The target is an antibiotic biosynthesis monooxygenase family protein from Polynucleobacter.

Target sequence: MTYAVFFDVLPKDGFAETYFEMAAELKPLVEINAGFISVERFQNLSEPDWYLSFSQWVDEEALANWRCQKDHHQAQMCGRDLVLEDYRLRVGSSIHKSEITQTEDRSFIFSAVGNADNIQLIPDNHWTKIHKRPRFFKGVINPSRMIVLVDFELESTLQEMESIFSDSQIEVGVFGIRRDYGMFDRAQAPGVFA

Starting minibinder: MSAKEYIKKLIEDSKVDKELLEKVESDPELYKAFMNFLILFYSAFPGYFEIKSEEKVDKFLENVLKELLKNKDKYIKKYAQ

A model of the two together, with the target as the first chain:
């Protein structure tokens, strides 16, 4: 079981470069944090001012340790005040597809990550069968990378998406959402950030 | 050099819009918030200023001045204490 963070951000006008430069400064710190797996950043294709930071962690404790690190906490204060117009942060635990009816989670994210060419080869009529609208993002550093996200609540929606990727070389994941908060909806934000 | 001394010199050497800077400097609580914010930001991101062109630093400082003037009460409450 791994944890993922889906951090959708809208930088303020004039602060997009600052956002990415702050992320670059933090990179050496996050890479030495025990239990960190990966981070990759993408641009939303239909809403190009929005960006996604997709990170993965071995467990919730690893993520909590990073969030409480002094330098990261100071960076989050500055980022929220100076740089961001809006954001939504979701934390999900990885689940096996057979567990979706057994988990207490009510909301899920399906992720598909891979080469843009492989994702773009999927016929449009496969996408129109999905009851939920997929969101497409291209890699900021590597534009040949793509992630597709589908928010869903029903097992039938997962079955639709699995039929699309059954023979693909695309990395897929399913995450049960444990936290979902933003700049203005604070109910599920960790208390240390209040 | 202290972080405060570094930030003072950075501002002094900058080519930011002087009207923006004067608006912040003329308000003692806002100026205190501006200095404390920059000191905190420098402490969190020391590399941000040390390797950037003068043009990028000037643009960043102008954007910070504009943000503080737009949201005075937020920054005074949080950073001028």
């Amino acid at each position: 079981m791994t944890y993922a963070v889906f951090f959708d951000v809208l930088p303020k006008d004039g602060f997009a470069e600052t956002y990415f430069e702050m992320a670059a400064e933090l990179k050496p710190l996050v890479e030495i944090n025990a239990g960190f797996i990966s981070v990759e950043r993408f641009q939303n294709l239909s809403e190009p001012d929005w960006y996604l930071s997709f990170s993965q962690w071995v467990d919730e404790e690893a993520l909590a340790n990073w969030r409480c690190q002094k330098d990261h906490h100071q960076a989050q204060m500055c980022g929220r005040d100076l740089v961001l117009e809006d954001y939504r942060l979701r934390v999900g635990s990885s689940i096996h597809k057979s567990e979706i009816t057994q988990t207490e989670d009510r909301s899920f994210i399906f992720s598909a990550v891979g080469n843009a060419d492989n994702i773009q080869l999927i016929p449009d009529n496969h996408w129109t069968k999905i009851h939920k609208r997929p969101r497409f993002f291209k890699g900021v550093i590597n534009p040949s990378r793509m992630i597709v996200l589908v928010d869903f609540e029903l097992e039938s929606t997962l079955q639709e998406m699995e039929s699309i990727f059954s023979d693909s070389q695309i990395e897929v994941g399913v995450f049960g959402i444990r936290r979902d908060y933003g700049m203005f909806d604070r109910a599920q934000a960790p208390g240390v950030f209040a | 050099m202290s972080a405060k001394e570094y930030i003072k010199k950075l501002i002094e050497d900058s080519k930011v819009d002087k009207e923006l800077l004067e608006k912040v400097e003329s308000d003692p609580e806002l100026y205190k918030a501006f200095m404390n914010f920059l000191i905190l930001f420098y402490s969190a991101f020391p590399g941000y200023f040390e390797i950037k062109s003068e043009e990028k630093v000037d643009k960043f400082l102008e954007n910070v001045l504009k943000e503080l003037l737009k949201n005075k009460d937020k920054y005074i409450k949080k950073y001028a204490q």

Every structure and binding outcome here is a model's prediction, not a measurement.

## Trial 1: Position 47

We begin in the binder's fourth helix, with G to L at position 47. The modelled interface improves. Glycine offers only a backbone hydrogen bond to the target's E25, while leucine keeps that bond and lays a side chain against the same residue. Glutamate has a nonpolar stem beneath its charged tip, and covering it may be what helps. Elsewhere, binder E67 gains packing against target K12. This design becomes the current lead.

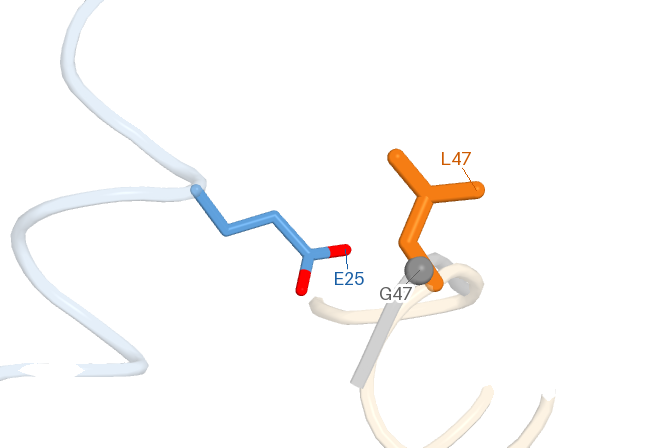
G to L at position 47 beside target E25, with the old residue in gray, the new one in orange and the target in blue. In every panel, a dashed line is a polar contact in that particular model; the discussion ignores those that don't recur across predictions.

## Trial 2: Position 8

Next comes K to R at position 8, in the first helix, and predicted binding is essentially unchanged. Neither side chain makes lasting contact with the target. Binder F41 loses touch with target C78, at no apparent cost. We keep the lysine.

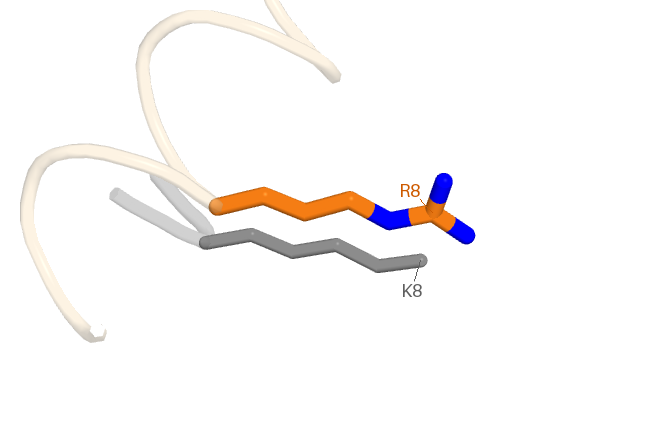
K to R at position 8, with no target residue near enough to draw.

## Trial 3: Position 48

Back in the fourth helix, Y to M at position 48 is predicted to boost binding. Tyrosine packs against and hydrogen bonds to the target's T18 and E21. Methionine gives up those bonds and settles against target E21 and M22, keeping the backbone bond to E25. A flexible, nonpolar side chain may simply fit here better than a rigid ring with a hydroxyl. We carry M48 forward alongside L47.

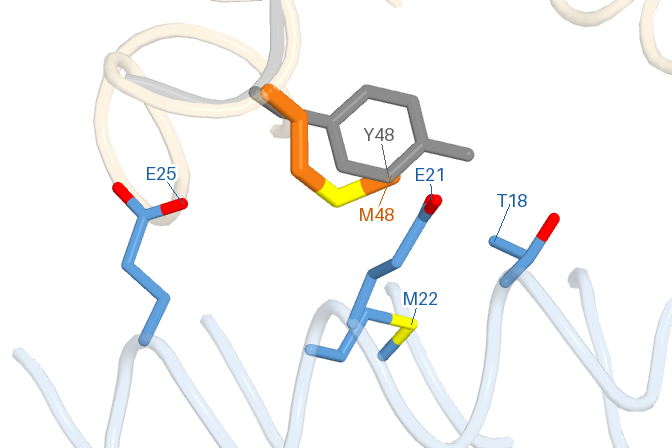
Y to M at position 48, with target T18, E21, M22 and E25.

## Trial 4: Position 45

Now take F to H at position 45, in the loop before that helix. The modelled interface deteriorates sharply. Phenylalanine rests on a largely nonpolar patch formed by the target's M22, E25, L26 and A75. Histidine adds a hydrogen bond to E25 but no longer reaches A75, and binder M48 loses its backbone bond to E25. The likely lesson is that a new hydrogen bond need not repay putting a smaller, polar ring on a greasy surface. F45 stays.

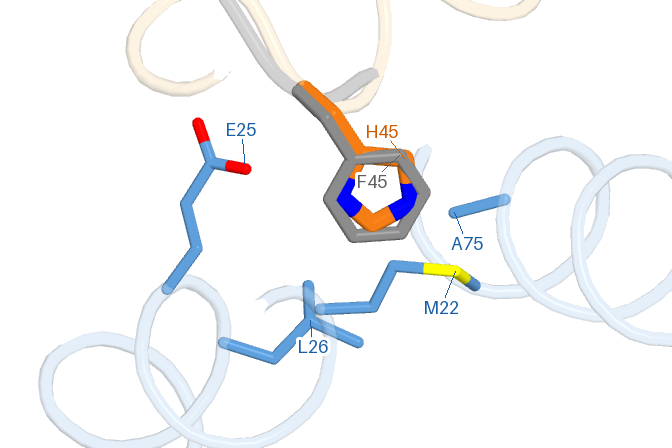
F to H at position 45, with target M22, E25, L26 and A75.

## Trial 5: Positions 40, 47 and 60

This trial combines L to A at position 40, L to M at position 47 and F to M at position 60. It underperforms the current lead in silico by a wide margin. In the third helix, alanine only grazes target C78, where leucine was packed. In the fifth, methionine fails to maintain phenylalanine's contacts with target T18 and L82. Binder K52 also stops packing against target E21. Since M47 preserves the contacts with target E25, lost packing at the other sites is the likelier cause, though we cannot separate the mutations. None is kept.

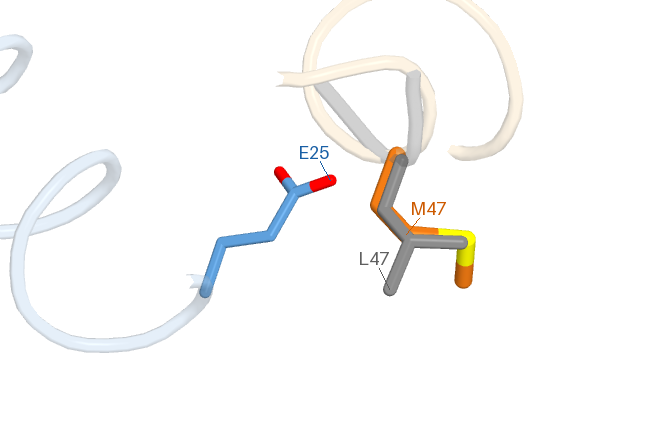
L to M at position 47, beside target E25.

## Trial 6: Position 59

With K to R at position 59, the design is about as likely to bind as before, by the model. This residue belongs to the fifth helix, which does meet the target, but neither lysine nor arginine finds a steady partner there. The current lead stands.

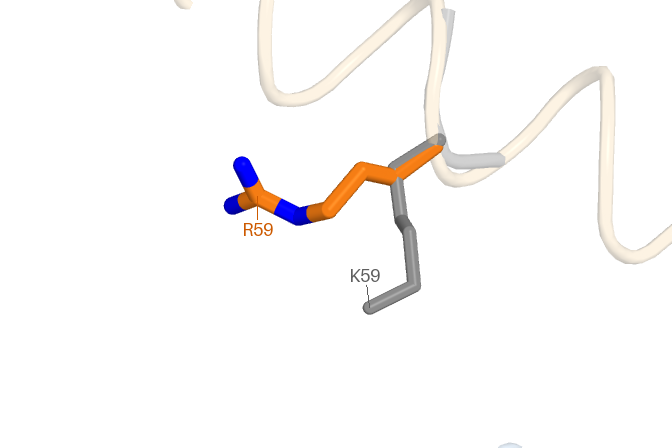
K to R at position 59, with no target residue within drawing range.

## Trial 7: Position 46

At the start of the fourth helix, P to N at position 46 is predicted to diminish binding. Proline hardly brushes target E25, whereas asparagine makes a backbone hydrogen bond to it. However, packing disappears between binder K52 and target E21, and between binder Y75 and target D81. Proline restricts the backbone, so its value may lie in holding its neighbours in place. We retain it.

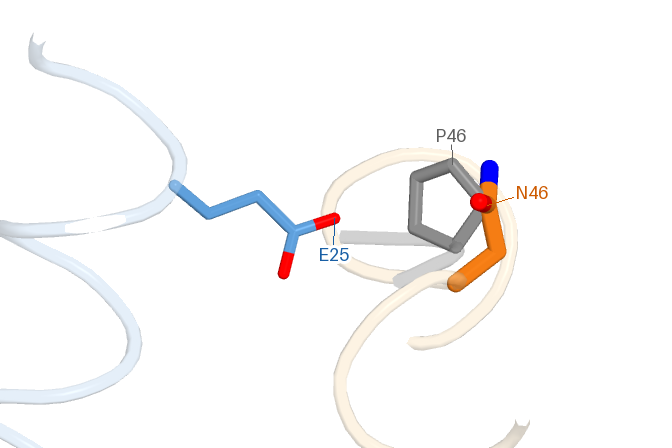
P to N at position 46, beside target E25.

## Trial 8: Position 41

In the third helix, F to M at position 41 performs on a par with the current lead in silico. Phenylalanine touches the target's M22 and L82, and methionine touches C78 and L82, apparently an even exchange. Binder M48 also leaves target M22, and binder K52 loses its packing on target E21, which suggests neither contact is essential. The mutation is not adopted in this trial.

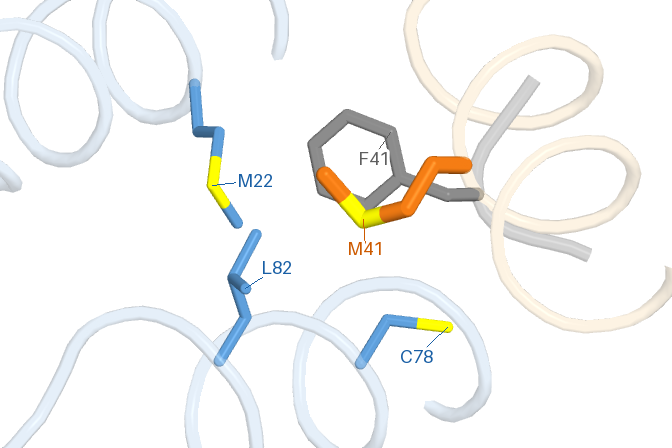
F to M at position 41, with target M22, C78 and L82.

## Trial 9: Positions 45, 47 and 48

Here we have F to G at position 45, L to G at position 47 and M to Y at position 48. By the model, this variant is far less likely to bind. It cannot be placed reliably on the target, so we have no new contacts to read. The mutations at 47 and 48 undo earlier gains, and the one at 45 removes the ring that covered target M22, E25, L26 and A75. The glycines plausibly cost both packing and rigidity. We discard the set.

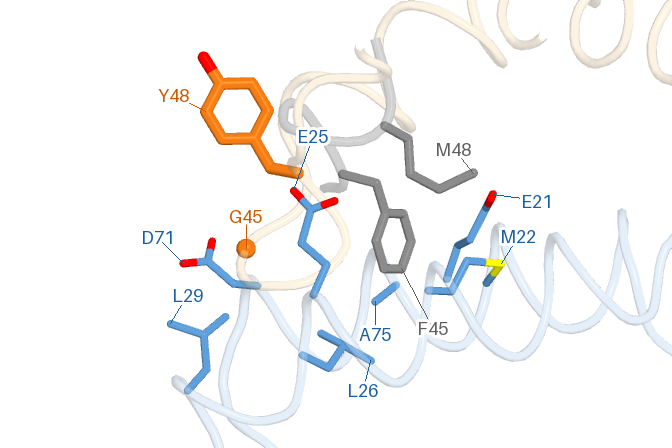
M to Y at position 48 and F to G at position 45, laid onto the earlier design's pose, with target residues including E21, M22, E25, L26 and A75.

## Trial 10: Positions 41, 78 and 81

Now F to M at position 41 returns, with K to I at position 78 and Q to N at position 81. Together they outperform the current lead in silico. Binder M41 lies against target M22 and C78, where phenylalanine met M22 and L82. In the sixth helix, I78 gives up lysine's salt bridge to target D81 but still leans on it. The binder's terminal residue 81 has no stable contact in either form.

Other contacts shift too. Binder V64 gains target F15, binder Y75 gains target L82, and binder Y79 hydrogen bonds to the backbone of target C78. Meanwhile, binder M48, K52 and F60 lose packing on target M22, E21 and L82, respectively. Because M41 alone made little difference, the benefit probably involves the other mutations or the combination. All three go forward.

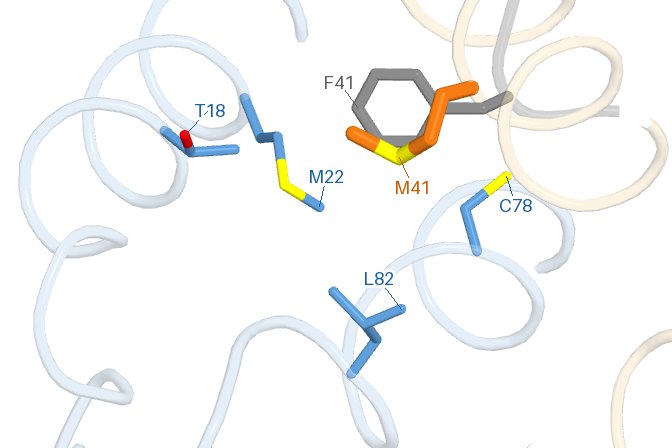
F to M at position 41, with target T18, M22, C78 and L82.

## Trial 11: Positions 47, 48 and 74

Consider L to R at position 47, M to N at position 48 and K to E at position 74. The modelled interface deteriorates. R47 keeps leucine's contacts with target E25 without forming a salt bridge, and N48 keeps methionine's contacts while adding a hydrogen bond to the backbone of target E21. E74 removes a positive charge near target K12, but also loses lysine's bond to the backbone of target D81. That loss, or the added polarity in the fourth helix, could be responsible. We keep the current lead.

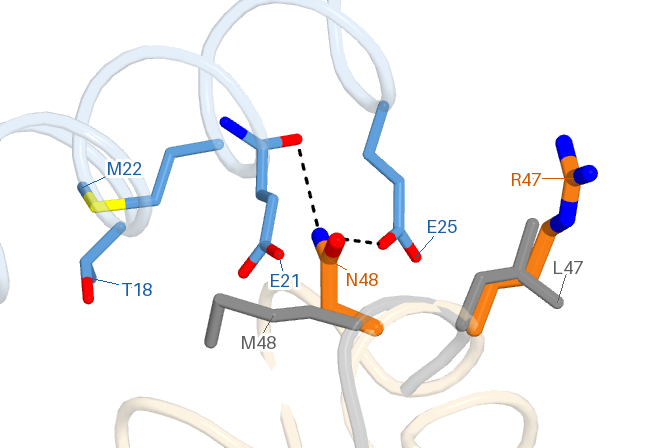
M to N at position 48 and L to R at position 47, with target T18, E21, M22 and E25.

## Trial 12: Position 46

Changing P to I at position 46 makes binding less likely, by the model. Like asparagine, isoleucine replaces proline's glancing contact with a backbone hydrogen bond to target E25. A polar and a nonpolar replacement have now both fallen short, which supports the idea that proline matters for backbone shape. It stays.

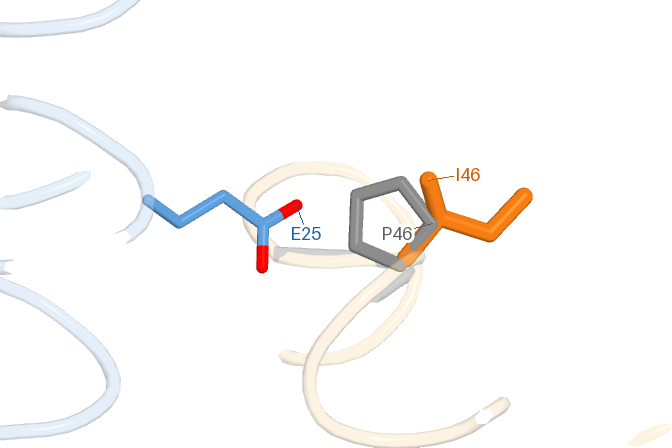
P to I at position 46, beside target E25.

## Trial 13: Position 48

The mutation M to R at position 48 is predicted to diminish binding greatly. Arginine retains methionine's packing on target E21 and its backbone bond to E25, and adds a salt bridge to E21 and packing on E25. These contacts do not explain the result. One possibility is that partly burying a bulky, charged group costs more than the salt bridge returns. Methionine remains.

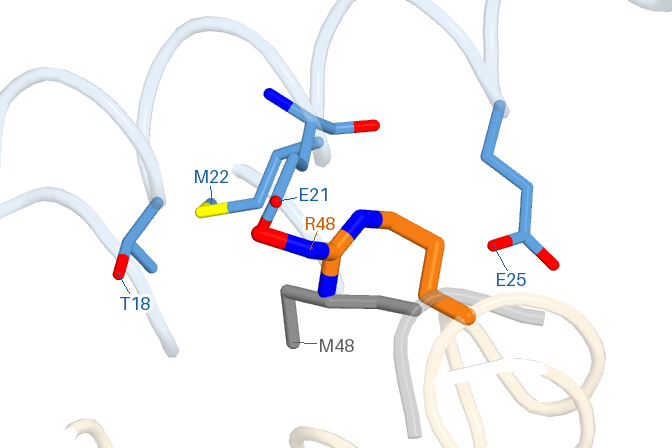
M to R at position 48, with target T18, E21, M22 and E25.

## Trial 14: Positions 41, 63 and 75

We turn to M to F at position 41, N to E at position 63 and Y to F at position 75. The variant badly underperforms in silico. F41 meets target M22 and C78, just as methionine does. E63 stays against target F15 but loses asparagine's hydrogen bond to the backbone of G14. Without its hydroxyl, residue 75 loses its bonds to target K12 and the D81 backbone, and shifts from L82 onto D81. Packing elsewhere is both gained and lost. The missing hydrogen bonds are reasonable suspects, though no mutation is isolated, and none is kept.

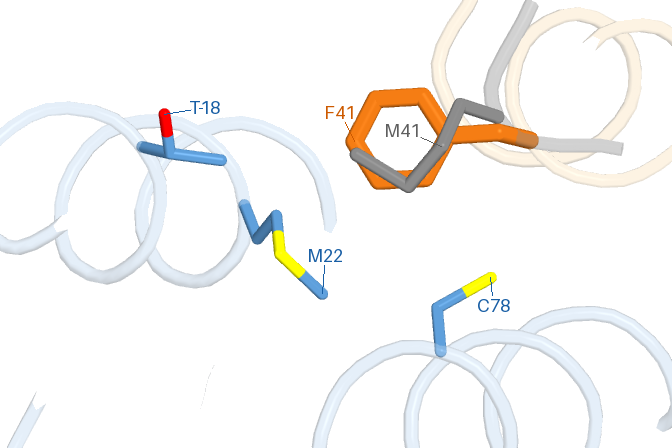
M to F at position 41, with target T18, M22 and C78.

## Trial 15: Positions 52, 67 and 79

This trial brings K to F at position 52, E to D at position 67 and Y to W at position 79. The modelled interface deteriorates severely. In the loop, F52 forfeits lysine's salt bridge with target E21. The shorter D67 forms a salt bridge with target K12 but no longer reaches F15 or L82. W79 rests on target D81, abandoning tyrosine's packing on L82 and its bond to the C78 backbone. Binder L40 gains target Q74, but the combined losses seem to dominate, and the current lead stands.

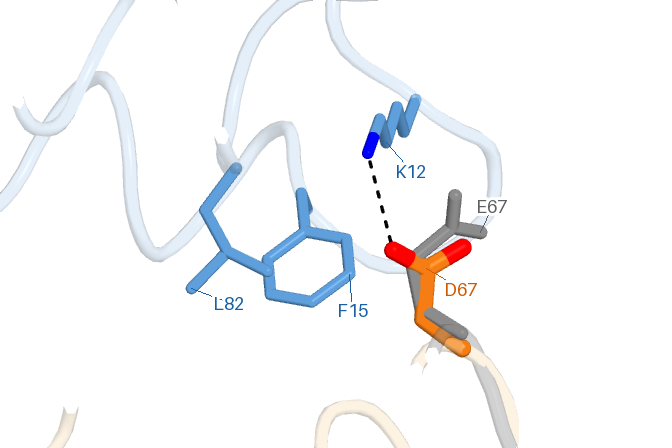
E to D at position 67, with target K12, F15 and L82.

## The design and the target

The best design overall comes from trial 10, and it far outperforms the start in silico, with a confidently predicted interface. It carries M41, L47, M48, I78 and N81.

Final sequence: MSAKEYIKKLIEDSKVDKELLEKVESDPELYKAFMNFLILMYSAFPLMFEIKSEEKVDKFLENVLKELLKNKDKYIKIYAN

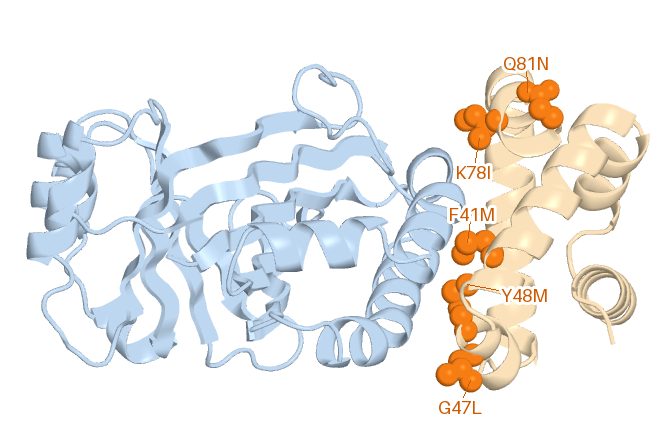
The whole final complex, with the target in pale blue, the binder in pale orange and side chains that differ from the start as orange spheres.

So what does this target want? The predictions favor nonpolar cover for its M22, L26, A75 and C78, supplied by phenylalanine at binder position 45 and methionine or phenylalanine at 41. Beside the target's E21 and E25, they favor leucine at 47 and methionine at 48, with backbone hydrogen bonds to E25 and proline at 46.

Less directly, the combined trials favor keeping binder K52 for its salt bridge, and F60 and the long E67 for packing around target T18, F15 and L82. They also favor hydrogen bond donors at binder positions 63, 74, 75 and 79, facing the target's backbone.

By the model, the things to avoid are a polar ring at 45, arginine at 48, replacing the proline and, probably, shortening side chains that pack on the target. An extra hydrogen bond or salt bridge is not enough by itself to improve predicted binding.